# Side-chain swaps in an antibody Fv against a DUF5076 domain-containing protein

The target is a DUF5076 domain-containing protein: MKQQPIPEAAIEDEQAVEMLRVWIAKRRLHASIKIGMYRENKTVSIDEERAWGIILADTARHVSVALRDGYGLDAQDCLVAIRESFLKELDAPTSKADGTFVKKH

The starting Fv, numbered sequentially along each chain: VH: QVQLVQSGAEVKKPGASVKVSCKASGFTDNIYPIHWVRQAPGQRLEWMGWIIPDSGKTIYDAKFQGRVTITRDTSASTAYMELSSLRSEDTAVYYCARRGDDKPGISVWGQGTLVTVSS VL: DIVMTQSPDSLAVSLGERATINCKSSQSLQGDYLKFNYLAWYQQKPGQPPKLLIYWAADRFSGVPDRFSGSGSGTDFTLTISSLQAEDVAVYYCKQSMKGYTFGGGTKVEIK

This is the structural model for those sequences.
Amino acid sequence: MKQQPIPEAAIEDEQAVEMLRVWIAKRRLHASIKIGMYRENKTVSIDEERAWGIILADTARHVSVALRDGYGLDAQDCLVAIRESFLKELDAPTSKADGTFVKKH
Amino acid sequence: QVQLVQSGAEVKKPGASVKVSCKASGFTDNIYPIHWVRQAPGQRLEWMGWIIPDSGKTIYDAKFQGRVTITRDTSASTAYMELSSLRSEDTAVYYCARRGDDKPGISVWGQGTLVTVSS
Amino acid sequence: DIVMTQSPDSLAVSLGERATINCKSSQSLQGDYLKFNYLAWYQQKPGQPPKLLIYWAADRFSGVPDRFSGSGSGTDFTLTISSLQAEDVAVYYCKQSMKGYTFGGGTKVEIK
């Protein structure tokens, strides 16, 4: 079983950190999550939860671009659909989230 | 135990070249850059460039572009830094360094190689 | 190019007292996206390679004693040794990693 490749930028940047690893396994989503990156660093003014909001939103944008580049879909239409599905799932979840976390240290 | 072990001290004349080796051991893999940093006597540390051992990709600081060549031998887990057209100002301790497997930051350093350029 | 300026050049501090080292950058080291400051602190003793103390301005590297702390943001950064120990006699360097890599000029810390 192969993991997704580490992005070149993450290889090159000695300060890079893996924030999230996601698998579809046993019919559910499973995630390993690194927390504390923002909460434990006093020089960073953004809250952990807000930082995670930005990370997830940018991931959605990456998916939209990938759908455009791989399948010729309209990236903005994809992003709108992703946003709608995301908000709907948050308000009325159809599945249980399972996972683990690793603290920054 | 992760470590970087460098070749021994060198004495060179102006105009010559020097090639310093850096052998890596104990790391999980070789995907992360090996950096080269030098320090002239009583001076600050000075970044020269890096190489990604797996791909051979290099980046050099503009100050050293054209005089430095960083290479590797993947079978020997060894990186090399070659500095050409040596001058007395190149007298320094040369370090290789990289990040650890699991944590950010350039935390694993070689012992240093003294290169003396004397006229 | 980002210029890194440290002050003071040297510092003499009594055992158990606080040592404060400053570092200024010519450009902001705070990332726009992640808001982290790309500033690290290193300790170097004579005849030894540098040792990483602090990354991202304030995060202690594994095994670094709690008496070492980093603070600051943007262009102004501080390394504090809250209670100086004999083994803390060294030269301390800041390093930026926002654009390439640039070390500060160093601050020599001695026992008074």

All structures and binding outcomes here are computed rather than measured.

## Light-chain Y101N

Y101N, in CDR-L3, leaves predicted binding about where it is in the starting Fv, our first parent. Tyr101 lies against target Glu14 and hydrogen-bonds to it, whereas the shorter asparagine hardly reaches it. Heavy-chain Arg99 also loses its bond to the Glu14 backbone. That glutamate has several other partners, which may cushion the loss.

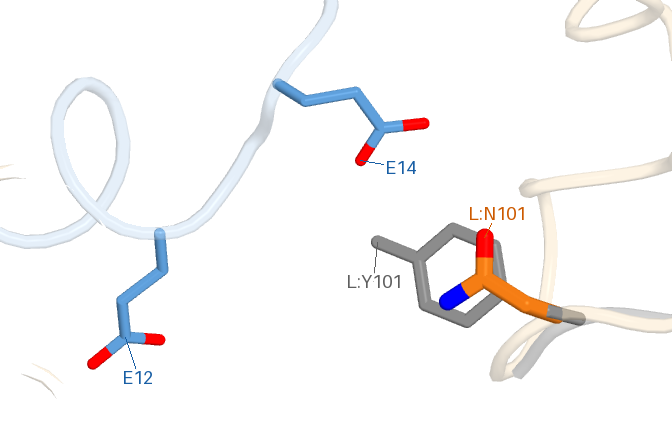
Light-chain Y101N beside target Glu12 and Glu14, with the old side chain gray, the new one orange and target residues blue. These views use one predicted model apiece and draw its polar contacts as dashes; only those that persist from model to model count as bonds in the text.

## Light-chain Y33F

With Y33F in CDR-L1, the variant ranks level with the parent. Removing the hydroxyl costs the hydrogen bond and packing with target Asp58, while the ring stays against target Ile54. The polar contact seems to add little, perhaps because water can satisfy the aspartate equally well.

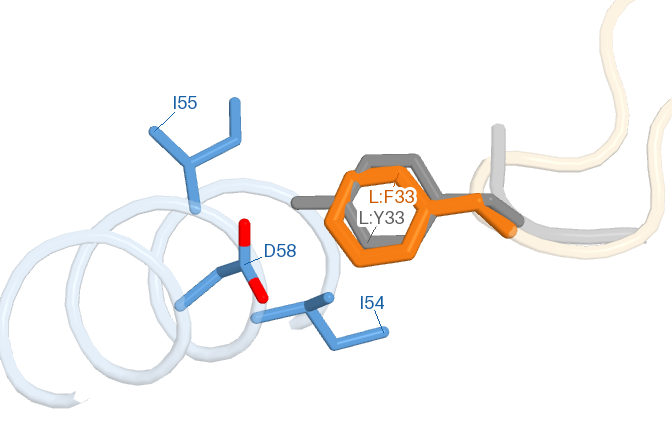
Light-chain Y33F with target Ile54, Ile55 and Asp58.

## Light-chain R60P

The CDR-L2 swap R60P makes no real difference to the prediction. Arginine and proline both merely graze target His105, so there is apparently little here to lose.

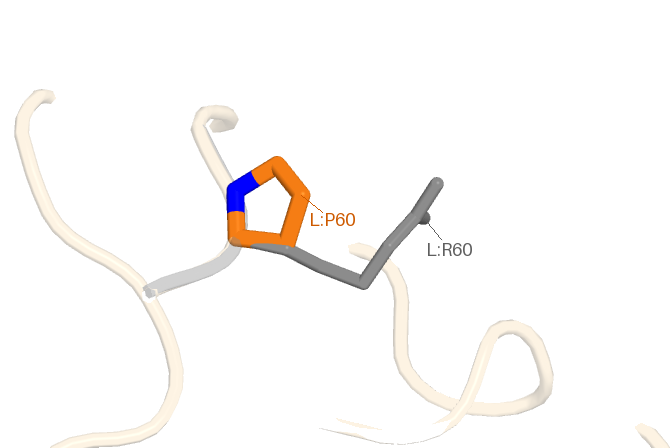
Light-chain R60P, with no target residue near enough to be drawn.

## Heavy-chain I31F

I31F, in CDR-H1, comes out even in the prediction. Isoleucine only brushes target Ile6 and Ile11, and the larger phenylalanine settles against both. The hydrophobic match is reasonable, but the added contact brings no evident benefit.

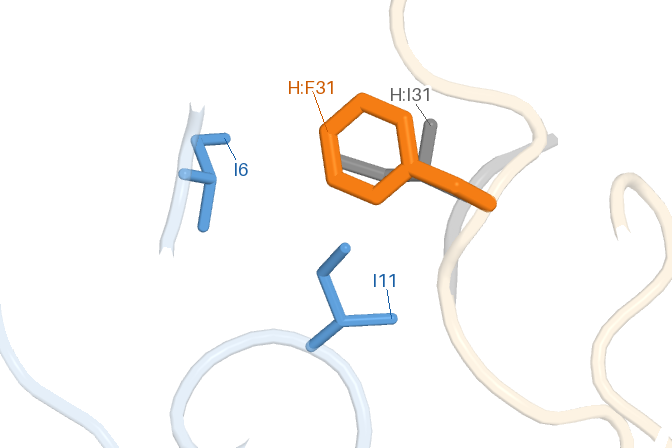
Heavy-chain I31F next to target Ile6 and Ile11.

## Heavy-chain R99L

The R99L variant, in CDR-H3, is predicted to bind about as tightly as the parent. Arginine donates hydrogen bonds to the backbone of target Glu14 and Ala16. Leucine cannot, though it still rests against Glu14, and heavy-chain Ile52 loses contact with target Ile11. The arginine's bonds look dispensable.

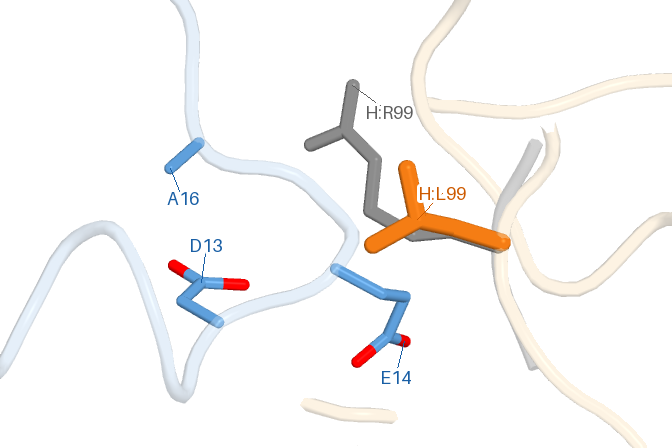
Heavy-chain R99L with target Asp13, Glu14 and Ala16.

## Light-chain L34P

Back in CDR-L1, L34P ranks about the same as the parent. Leu34 only skims target Tyr38 and Val44, while proline sits more closely against Tyr38. That local gain is apparently too small to matter.

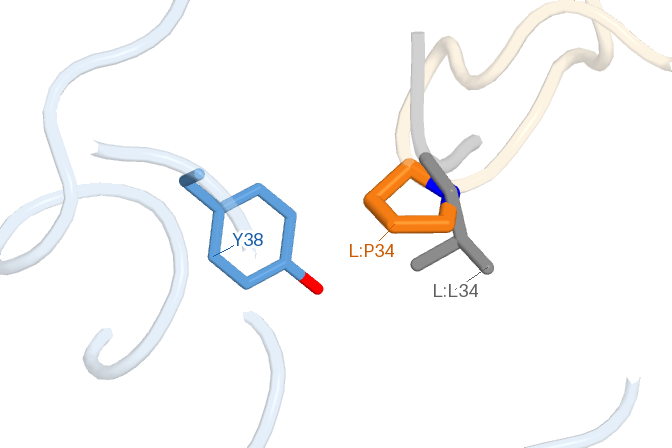
Light-chain L34P beside target Tyr38.

## Light-chain L34V

At the same position, L34V is neither a better nor a poorer predicted binder. Valine also makes firmer contact with target Tyr38, but neighbouring light-chain Tyr33 lets go of target Ile54 and Asp58. Gain and loss may cancel, and the starting Fv remains the parent.

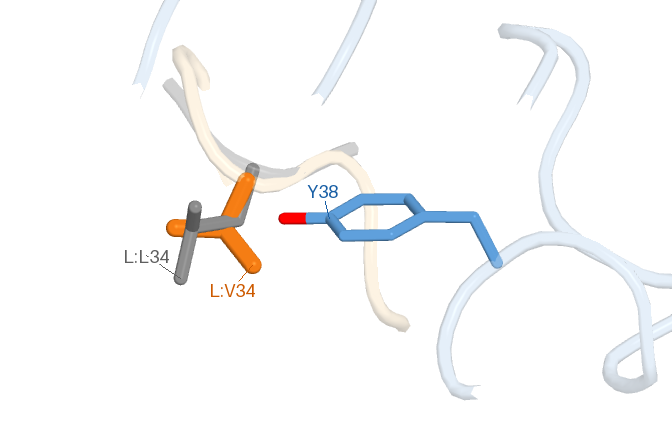
Light-chain L34V beside target Tyr38.

## Light-chain F36L

The F36L variant, also in CDR-L1, is predicted to bind more tightly and becomes the parent. Phenylalanine contacts Met37, Tyr38, Asn41 and Val44 in a target loop, and leucine keeps only Tyr38 and Val44. Elsewhere, heavy-chain Ile52 leaves target Ile11, heavy-chain Arg99 loses its bond to the target Glu14 backbone, and light-chain Tyr38 leaves target Gln15.

These losses do not explain an improvement. One clue is that light-chain Leu34 now nestles among target Tyr38, Ala51, Ile54 and Ile55, so replacing the rigid ring may let CDR-L1 seat better.

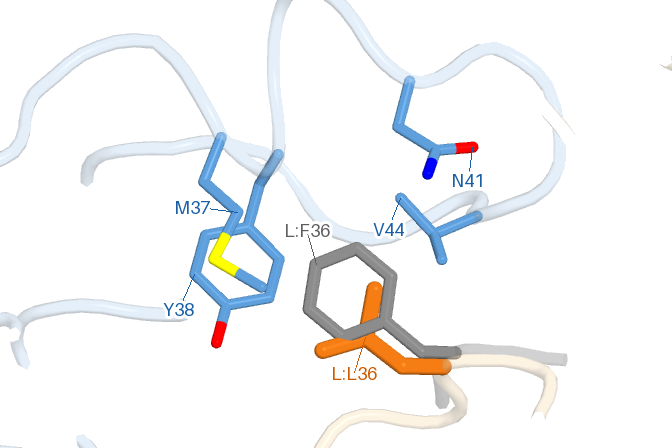
Light-chain F36L among target Met37, Tyr38, Asn41 and Val44.

## Heavy-chain R99K

R99K in CDR-H3 ranks alongside the new parent. Lysine keeps the positive charge and leans on target Glu14 as arginine does. Light-chain Asp59 gains a salt bridge to target Lys104 and light-chain Ala57 loses contact with target Thr43, with no clear net effect.

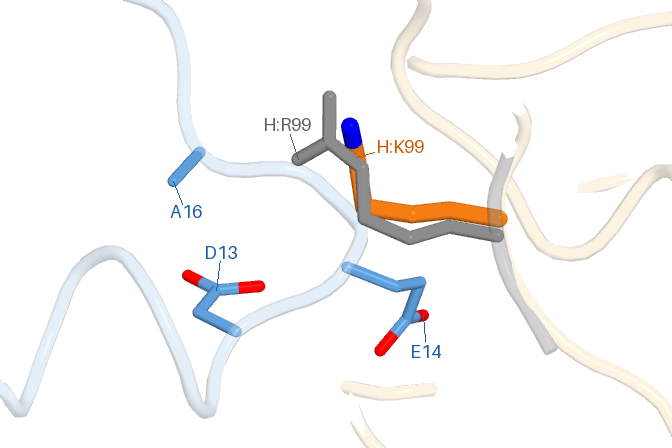
Heavy-chain R99K with target Asp13, Glu14 and Ala16.

## Light-chain L34N

L34N in CDR-L1 gives a poorer predicted binder and is not kept. Leucine bridges target Tyr38 and the helical residues Ala51, Ile54 and Ile55, whereas asparagine retains just a glancing contact with Tyr38. Light-chain Tyr33 also loses its hydrogen bond to target Asp58. New contacts from light-chain Lys35 to target Ile46 and light-chain Leu36 to target Asn41 do not compensate.

A polar amide probably suits this hydrophobic patch badly. The tolerated proline and valine are both nonpolar, but they also come from a parent in which Leu34 is scarcely engaged, so the comparison is imperfect.

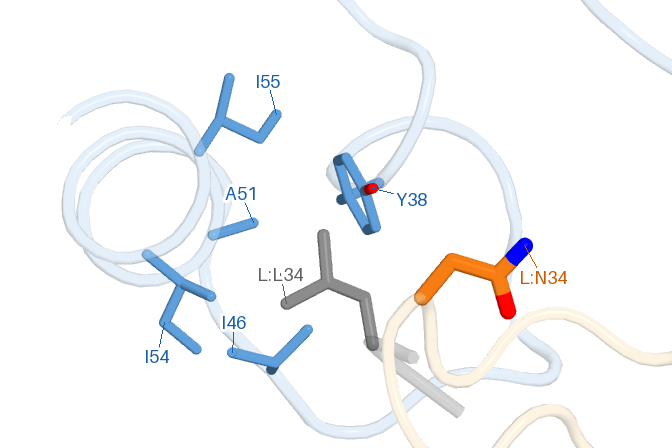
Light-chain L34N with target Tyr38, Ile46, Ala51, Ile54 and Ile55.

## Light-chain L36M

The prediction is essentially unchanged by L36M in CDR-L1. Methionine meets target Tyr38 and Val44 just as leucine does, suggesting that either nonaromatic hydrophobic side chain will serve. Leucine stays.

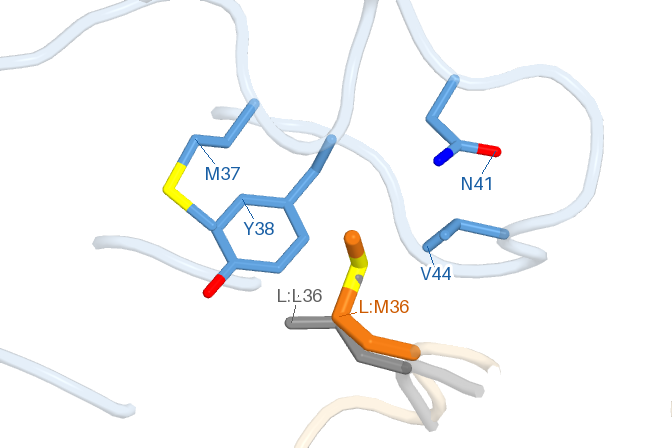
Light-chain L36M among target Met37, Tyr38, Asn41 and Val44.

## Light-chain K35G

K35G, between the two CDR-L1 leucines, comes out ahead in the prediction and is carried forward with F36L. Lysine only grazes target Val44, and glycine has similarly faint contact with target Thr43 and Val44. Heavy-chain Arg99 regains its bond to the target Glu14 backbone, while light-chain Ala57 leaves Thr43.

The local contacts do not account for the gain. Glycine allows backbone angles that other residues disfavor, which might help the flanking leucines fit.

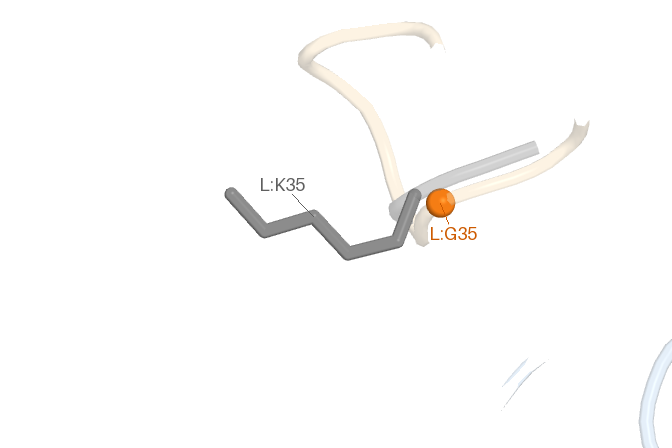
Light-chain K35G, with no target residue near enough to be drawn.

## Heavy-chain G105P

In CDR-H3, G105P ranks much like the parent. Glycine makes a main-chain hydrogen bond with the backbone of target Glu14, and proline, which has no amide hydrogen, scarcely meets that residue. Heavy-chain Arg99 and light-chain Tyr101 lose their bonds to Glu14 too. The backbone of heavy-chain Ile106 picks one up, which may partly compensate.

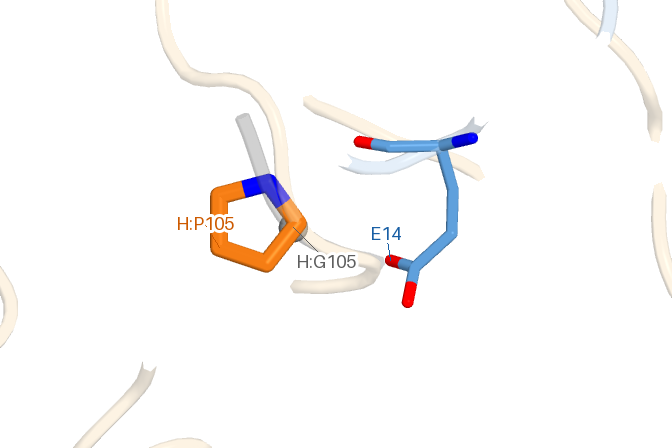
Heavy-chain G105P beside target Glu14.

## Light-chain A58S

The CDR-L2 swap A58S has no appreciable effect on predicted binding. Alanine lies at the edge of target Asn41 and Thr43, and the serine hydrogen-bonds to Asn41. Heavy-chain Ile52 also gains contact with target Glu12. The new bond may only repay the cost of shedding water.

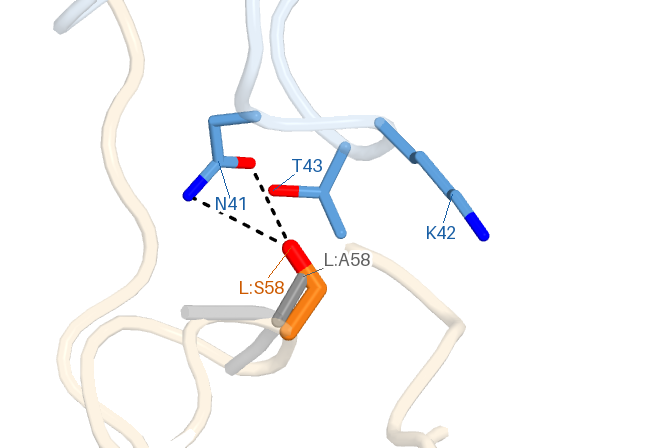
Light-chain A58S with target Asn41, Lys42 and Thr43.

## Light-chain A40L

A40L, at the end of CDR-L1, ranks better and joins F36L and K35G in the parent. Alanine makes no consistent contact with the target, but leucine reaches target Glu14 and Gln15. It plausibly fills spare room beside them, since even polar residues offer methylene groups for packing.

The heavy chain adjusts as well. Its Ile106 gains a backbone hydrogen bond to Glu14 as Arg99 releases that residue. Heavy-chain Ile31 closes on target Ile11, and heavy-chain Pro33 shifts from target Glu12 to Ile11. These changes may share in the gain.

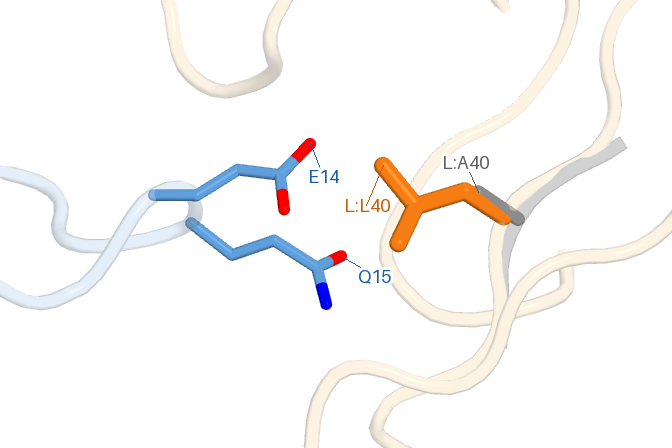
Light-chain A40L next to target Glu14 and Gln15.

## Heavy-chain P104V

P104V in CDR-H3 comes out level with this parent in the prediction. Valine covers target Gln15 much as proline does. Hydrogen bonds from heavy-chain Arg99 to the target Ala16 backbone and from light-chain Tyr42 to target Glu14 disappear without evident cost.

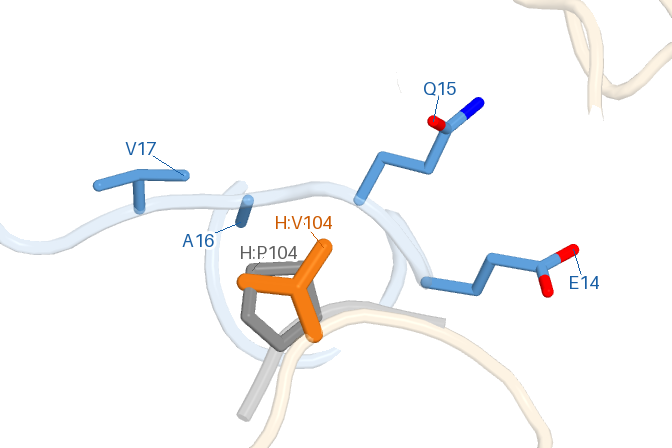
Heavy-chain P104V with target Glu14, Gln15, Ala16 and Val17.

## Light-chain Y33F

On the current parent, the CDR-L1 swap Y33F again leaves predicted binding about the same. Phenylalanine gives up target Asp58, keeps Ile54 and this time reaches Ile55. Light-chain Asn37 and Tyr42 lose hydrogen bonds to target Thr43 and Glu14, respectively. The hydroxyl appears optional in both backgrounds, and the parent keeps its tyrosine.

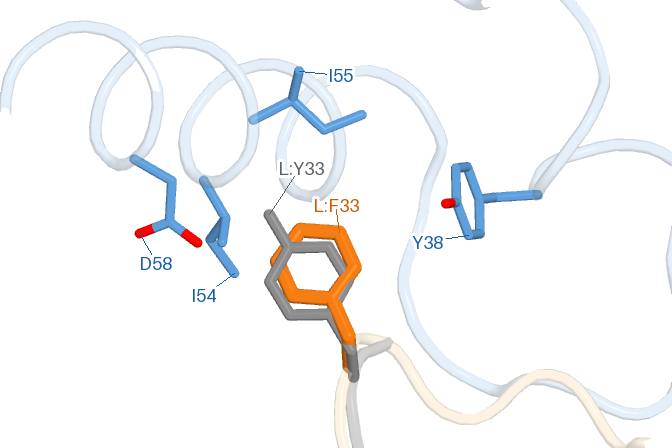
Light-chain Y33F with target Tyr38, Ile54, Ile55 and Asp58.

## Light-chain K35G, F36L and A40L together

The best design carries these three CDR-L1 swaps. It ranks far better than the starting Fv, and its interface is predicted with confidence.

Its sequence is: VH: QVQLVQSGAEVKKPGASVKVSCKASGFTDNIYPIHWVRQAPGQRLEWMGWIIPDSGKTIYDAKFQGRVTITRDTSASTAYMELSSLRSEDTAVYYCARRGDDKPGISVWGQGTLVTVSS VL: DIVMTQSPDSLAVSLGERATINCKSSQSLQGDYLGLNYLLWYQQKPGQPPKLLIYWAADRFSGVPDRFSGSGSGTDFTLTISSLQAEDVAVYYCKQSMKGYTFGGGTKVEIK

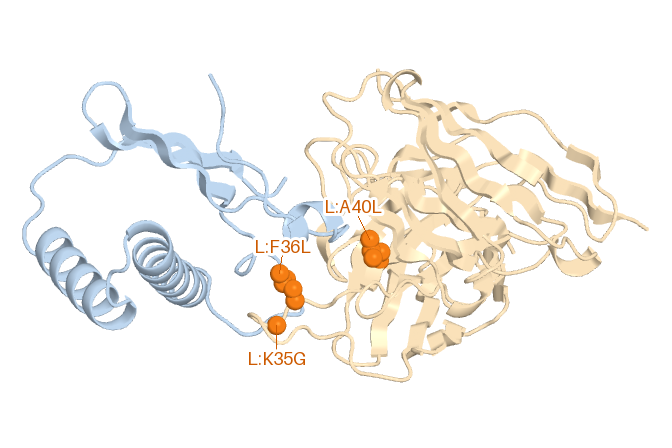
The final complex, with the target pale blue, the binder pale orange and the side chains that differ from the start as orange spheres.

## What the predictions favor against this target

The modelled interface centres on target Glu14 and Gln15. Glu14 forms a salt bridge with light-chain Lys95 and hydrogen bonds with light-chain Tyr42 and the backbone of heavy-chain Gly105 and Ile106. Gln15 bonds to light-chain Trp56 and Ser97. Beside these two target residues, the predictions favor leucine over alanine at light-chain position 40.

Around this centre, heavy-chain Ile31, Tyr32, Pro33 and Ile52 give target Ile11 a nonpolar surface. Heavy-chain Lys57 pairs with target Glu8 and Glu12, and light-chain Asp59 with target Lys104. No variant replaces these salt-bridging residues or light-chain Lys95, so their value is inferred from the structure alone.

Along CDR-L1, the predictions favor a hydrophobic light-chain residue 34 facing target Tyr38 and the nearby helix, glycine over lysine at 35, and leucine or methionine at 36. Either tyrosine or phenylalanine serves at 33. Individual hydrogen bonds often come and go with little effect, so nonpolar fit looks the more useful thing to adjust. The choices to avoid in the light chain are a polar side chain such as asparagine at 34 and a bulky phenylalanine ring at 36.